The target was a putative TetR family transcriptional regulator from Thermosipho.

Target sequence: MTKKEKIIKYALKEFAEKGFLAASTNTISKASKVSKGAIFYHFKNKENLYIECFKKIQGEYEKEFLKFYSKNTHLDFFEFLIKWSYKKIEIAKEKPEYLQFFKTVESIPESLKEKIFKLNQEIYSKYIPYFSEKFEKLELKENMDRNFSFKITFEILEYFSKKYYYEFESNLEKIMEEIEKVINIIKFGILK

Starting nanobody: QVQLQESGGGLEQAGDSLRLSCAASGLIFSISDMGWFRQAPGKEREFVAYINGIDGSTYYTNSVKGRFTISRDNAKNTVYLQMNSLKPEDTAVYYCARISWFRFILPFASEIYWGQGTQVTVSS

All structures and outcomes here were computed, not measured.

Nanobody isoleucine 54 to methionine with phenylalanine 108 to glycine: predicted binding improved over the starting design. In CDR2, Met54 kept the contacts with target Tyr159 and Lys162. In CDR3, Gly108 gave up ring packing against target Phe54 and Phe102, but its backbone hydrogen-bonded to Gln58 as well as Asn120. The ring was apparently dispensable, and this mutant became the current lead.

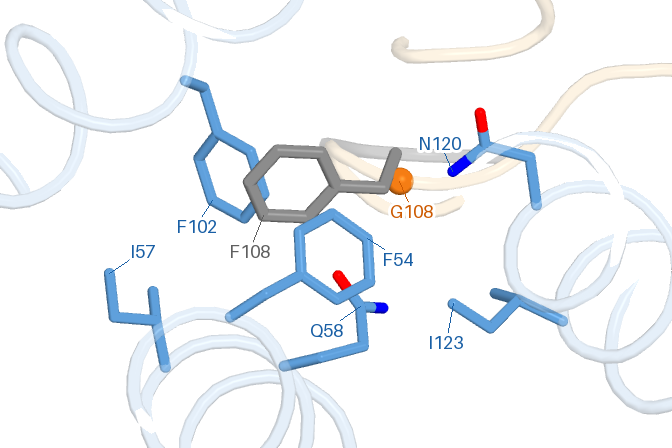
Phenylalanine 108 to glycine, old residue in gray and new in orange, with target Phe54, Gln58, Phe102 and Asn120 in blue. Here and below, any dashes link polar atoms that lie close in one sampled model; only those that persist from model to model count as bonds in the text.

The mutant with tryptophan 101 to lysine and proline 107 to serine was expected to bind more weakly than the current lead. Lys101 formed a salt bridge with target Glu106 but left Asn120, while Ser107 traded packing on target Tyr61 for hydrogen bonds to Gln58 and Tyr165. The polar gains may not have repaid the loss of two rings.

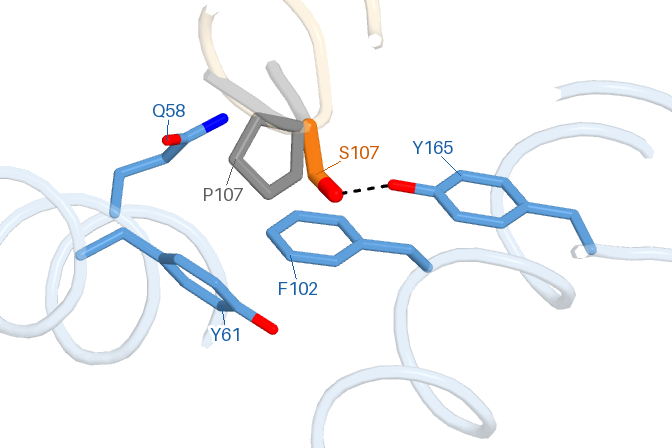
Proline 107 to serine, beside target Gln58, Tyr61 and Tyr165.

With leucine 27 to tyrosine and tryptophan 101 to leucine, the nanobody bound worse in the prediction. Tyr27 in CDR1 hydrogen-bonded to target Glu155 and exchanged Lys151 for Ile152. Leu101 retained only target Glu158. Both replacements of Trp101 had lost target Asn120, suggesting a use for the large indole, though neither was tested alone.

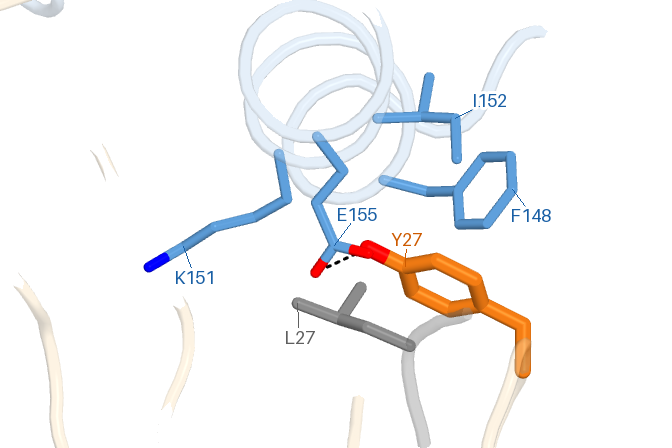
Leucine 27 to tyrosine, near target Phe148, Ile152 and Glu155.

Arginine 98 to lysine, phenylalanine 102 to tyrosine and isoleucine 105 to phenylalanine: computed binding deteriorated. Lys98 preserved the salt bridge to target Glu155, and Tyr102 still lay against target Tyr124 and Phe154. Phe105 lost target Tyr127, so the ring may have fitted that hydrophobic pocket less well.

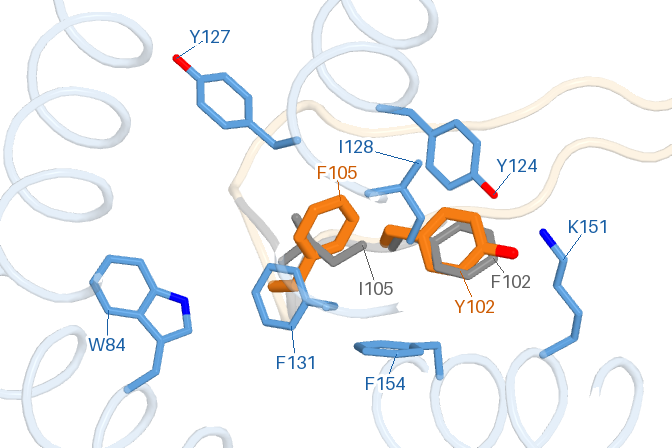
Isoleucine 105 to phenylalanine and phenylalanine 102 to tyrosine, with target Tyr124, Tyr127 and Phe154.

Combining phenylalanine 102 to histidine, leucine 106 to methionine and serine 110 to valine was expected to strengthen binding. His102 kept target Tyr124 but lost Phe154. Met106 added target Glu62, Phe65 and Trp84 to leucine's contacts, plausibly because its unbranched chain reached farther. Val110 packed against target Asn120 while preserving their backbone hydrogen bond. All three mutations joined the current lead.

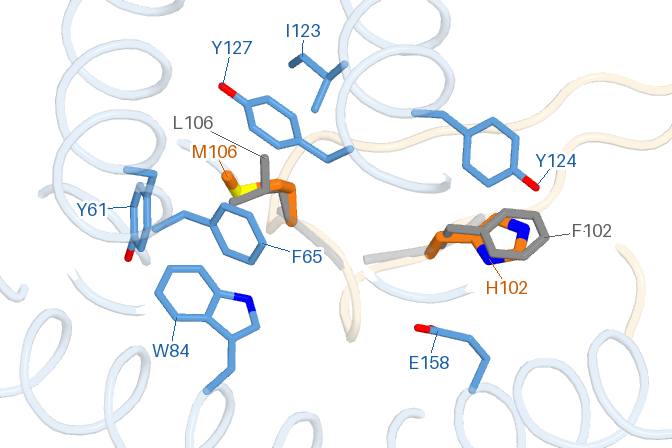
Leucine 106 to methionine and phenylalanine 102 to histidine, with target Phe65, Trp84 and Tyr124.

The mutant carrying isoleucine 31 to serine, phenylalanine 104 to leucine and glutamate 111 to isoleucine bound about equally in the model and was not kept. Leu104 no longer reached target Leu81 or Ile179, and Ile111 lost the polar bonds to target Tyr124 and Lys151. Gains such as Ser31's backbone hydrogen bond to target Lys162 may have compensated.

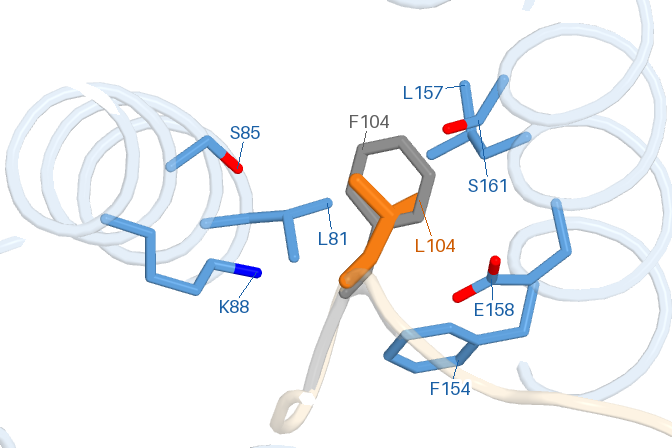
Phenylalanine 104 to leucine, among target Leu81, Leu157 and Glu158.

Isoleucine 31 to glutamate with glutamate 111 to aspartate: predicted binding held steady, and the current lead stayed. Glu31 still rested on target Tyr159. The shorter Asp111 touched target Tyr124 but lost both the hydrogen bond to it and the Lys151 salt bridge, so neither seemed essential.

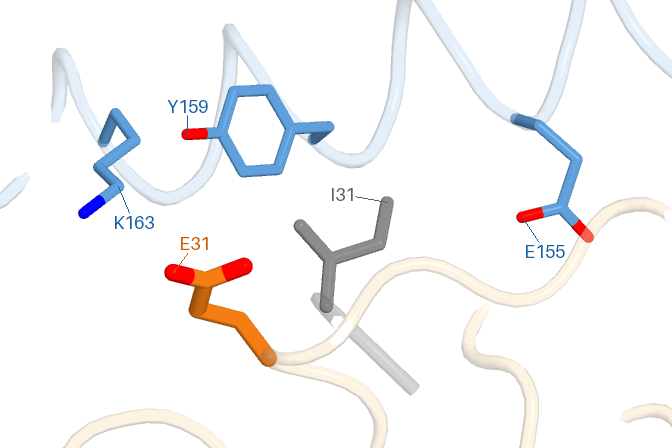
Isoleucine 31 to glutamate, near target Glu155, Tyr159 and Lys163.

The histidine 102 to glycine and phenylalanine 104 to leucine mutant was expected to show weaker binding. Gly102 had no side chain to cover target Tyr124, and Leu104 again fell short of target Leu81 and Ile179. Since Leu104 had been tolerated in other company, the glycine was a reasonable suspect.

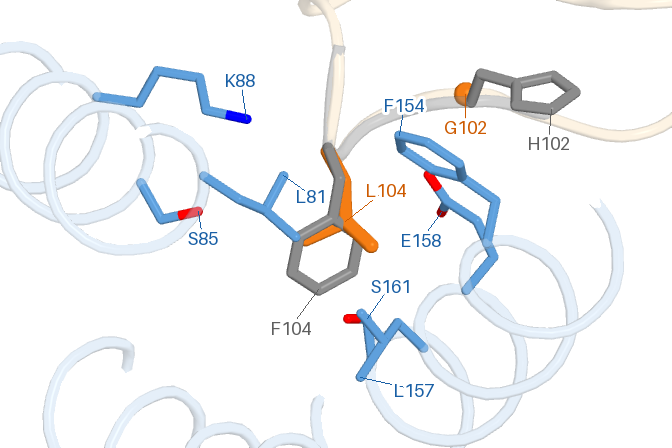
Phenylalanine 104 to leucine and histidine 102 to glycine, with target Leu81, Phe154 and Glu158.

With arginine 103 to aspartate and isoleucine 112 to phenylalanine, the modelled nanobody bound better, and both mutations were carried forward. Asp103 kept its backbone hydrogen bonds but replaced a salt bridge to target Glu158 with a like-charge encounter. Phe112 touched target Phe117 and Gln121, as isoleucine had, and binder Tyr59 gained a hydrogen bond to target Glu106. Aromatic packing may have helped, but the contacts did not clearly explain the gain.

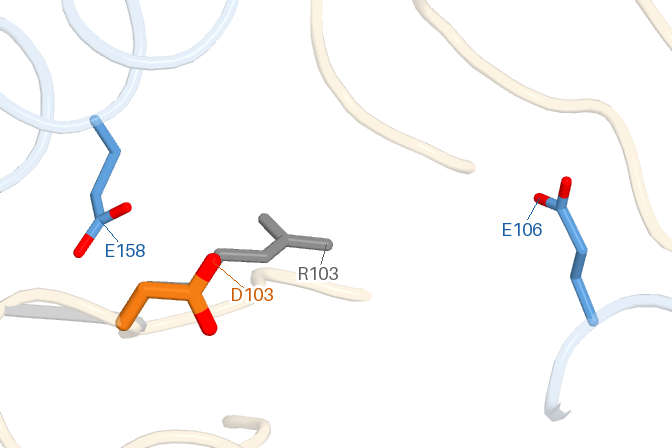
Arginine 103 to aspartate, with target Glu106 and Glu158.

Arginine 98 to glutamate, serine 100 to arginine and isoleucine 105 to leucine: computed binding improved. Glu98 made no lasting contact, and the salt bridge to target Glu155 passed to the previously idle position 100. Leu105 left target Tyr124, stayed against Tyr127, Ile128, Phe131 and Phe154, and added a backbone hydrogen bond to Glu158. Either rearrangement could have helped, and this became the current lead.

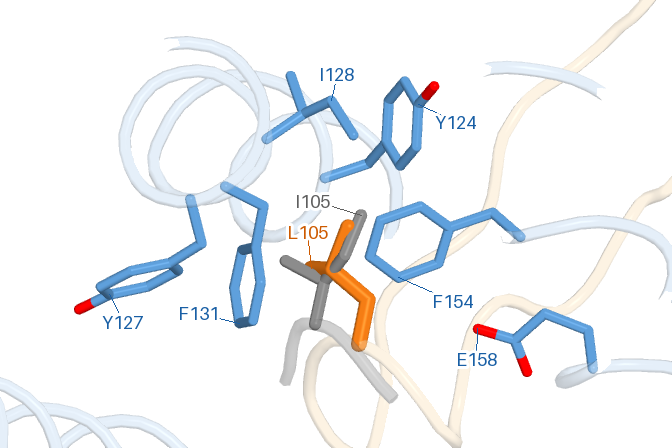
Isoleucine 105 to leucine, among target Tyr127, Phe131, Phe154 and Glu158.

The asparagine 52 to aspartate and tyrosine 59 to lysine mutant was expected to bind far more weakly. Asp52 exchanged its hydrogen bond to target Glu106 for a salt bridge with Lys162. Lys59 bonded to the backbone of target Glu106 but lost tyrosine's packing there and on Ser107. This patch seemed to prefer neutral hydrogen-bonding partners.

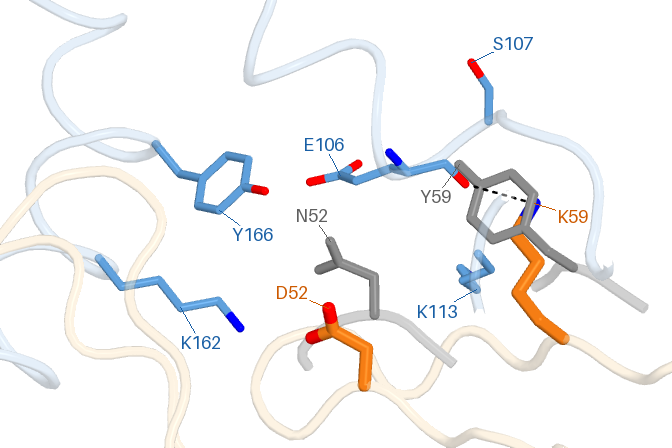
Tyrosine 59 to lysine and asparagine 52 to aspartate, near target Glu106, Ser107 and Lys162.

With tyrosine 50 to phenylalanine, arginine 100 to methionine and leucine 105 to lysine, the nanobody bound much worse in the prediction. Phe50 lost target Phe117, and Met100 forfeited the bridge to target Glu155. Lys105 paired with target Glu158 but brought a charge among hydrophobic residues, where shedding water was probably costly.

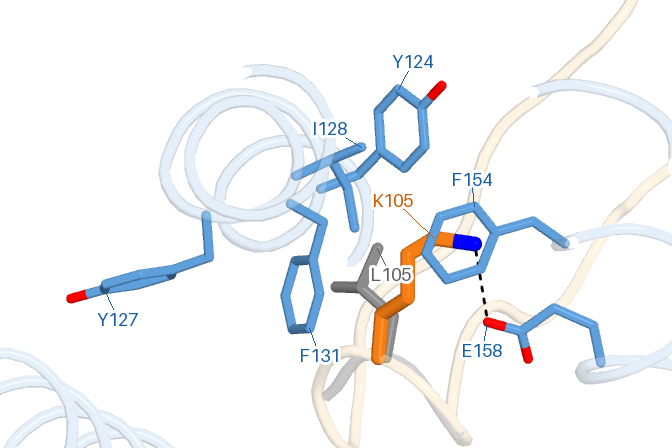
Leucine 105 to lysine, with target Ile128, Phe131, Phe154 and Glu158.

Phenylalanine 104 to leucine with leucine 105 to valine: predicted binding fell below the current lead's. Leu104 lost target Leu81, Ser161 and Ile179. Val105 kept its hydrophobic neighbors but lost the backbone bond to target Glu158. Shrinking adjacent side chains may have underfilled the site.

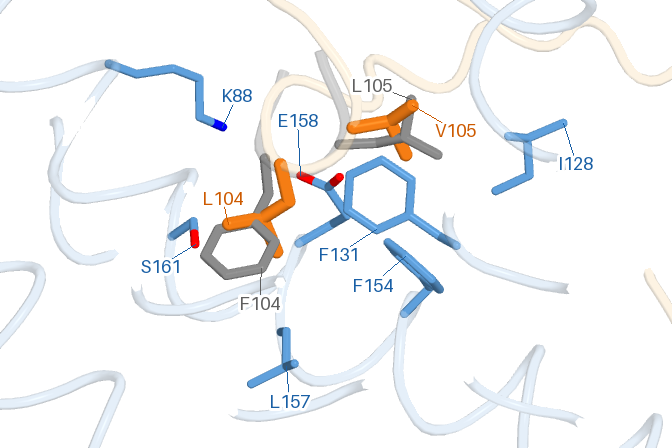
Phenylalanine 104 to leucine and leucine 105 to valine, with target Phe131, Leu157 and Glu158.

The isoleucine 28 to leucine and tyrosine 113 to histidine mutant was expected to bind on par with the current lead, which stayed in place. Residue 28 shifted from target Ile152 to Glu155 and Tyr159. Tyr113 had only grazed target Lys151, so histidine's lack of contact probably cost little.

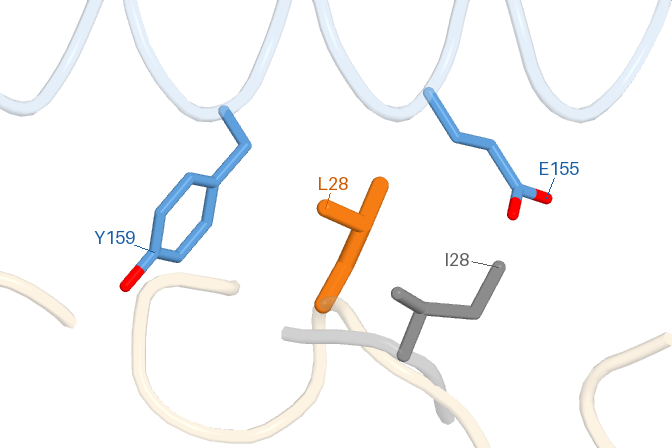
Isoleucine 28 to leucine, with the old binder overlaid on the new pose, beside target Glu155 and Tyr159.

The mutant combining aspartate 55 to asparagine, valine 110 to glycine and glutamate 111 to glutamine bound worse in the model. Asn55 removed a like charge near target Glu106 and touched Tyr166. However, Gly110 lost its packing on target Asn120 and Gln111 its hydrogen bond to target Tyr124, which perhaps outweighed that relief.

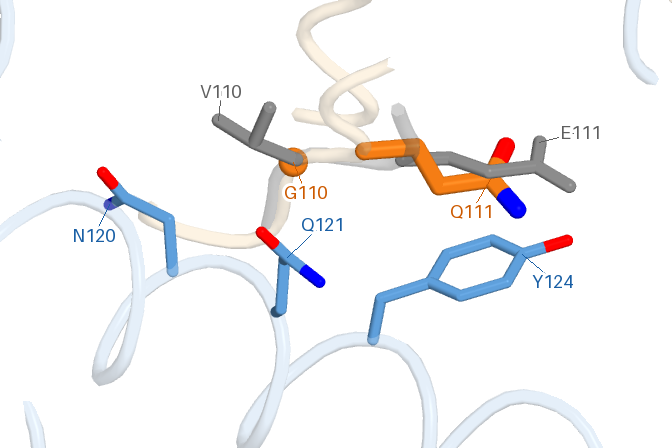
Valine 110 to glycine and glutamate 111 to glutamine, with target Asn120, Gln121 and Tyr124.

Isoleucine 31 to tyrosine, aspartate 33 to histidine and leucine 105 to phenylalanine: computed binding deteriorated sharply. Tyr31 came away from target Tyr159, and His33 lost the salt bridge to target Lys162. Phe105 reached target Leu81 and Leu157 at the expense of Tyr127, Ile128 and the Glu158 backbone bond. Any of these could have contributed.

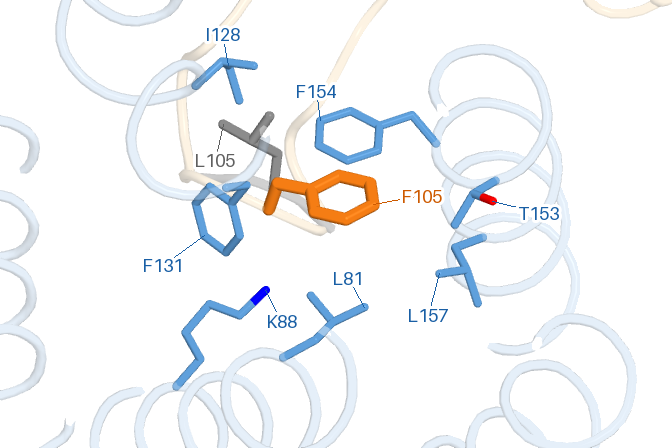
Leucine 105 to phenylalanine, among target Leu81, Phe131, Phe154 and Leu157.

The leucine 105 to isoleucine and glutamate 111 to tyrosine mutant was expected to show far weaker binding. Leu105 had occupied the hydrophobic pocket and Glu111 had bonded to target Tyr124, but the mutant could not be placed reliably, so its contacts were unknown. Earlier leads had carried Ile105, which pointed tentatively to the bulky Tyr111.

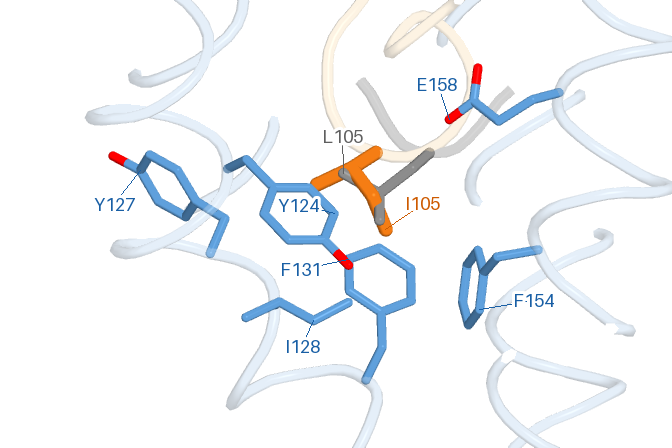
Leucine 105 to isoleucine, with target Tyr127, Ile128, Phe131 and Phe154.

The best design overall carried Met54, Glu98, Arg100, His102, Asp103, Leu105, Met106, Gly108, Val110 and Phe112. It had a confidently modelled interface and was predicted to bind far better than the start.

Final nanobody: QVQLQESGGGLEQAGDSLRLSCAASGLIFSISDMGWFRQAPGKEREFVAYINGMDGSTYYTNSVKGRFTISRDNAKNTVYLQMNSLKPEDTAVYYCAEIRWHDFLMPGAVEFYWGQGTQVTVSS

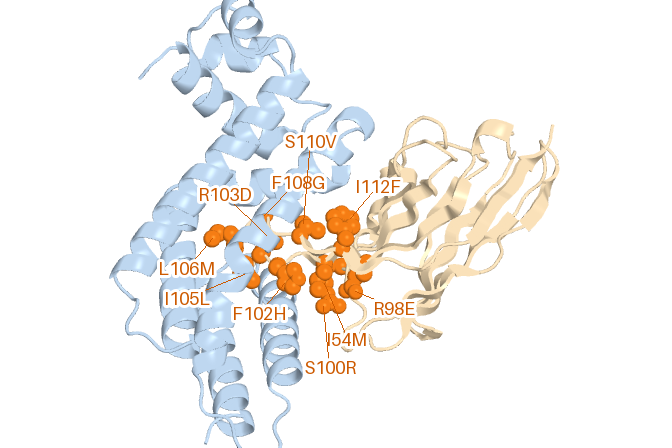
The final complex, with the target pale blue, the binder pale orange and the mutated side chains as orange spheres.

The predictions favored a hydrophobic CDR3 core against the target's helices: aromatic Phe104 reaching target Leu81 and Ile179, aliphatic Leu105 against target Tyr127 and Phe131, and flexible Met106 beside target Phe65 and Trp84. Backbone hydrogen bonds tied this loop to target Trp84, Lys88, Asn120 and Glu158. Around that core, the preferred binder had rings at 101, 102, 107 and 112, valine at 110, a positive charge facing target Glu155, and Asn52 and Tyr59 on target Glu106.

Because mutations always came in groups, the warnings remained inferences. The predictions disfavored designs with lysine or phenylalanine at binder position 105, smaller residues at both 104 and 105, glycine at 102 or 110, charges at 52 and 59, or tyrosine at 31 or 111. They also repeatedly went against mutants that gained a salt bridge while giving up packing.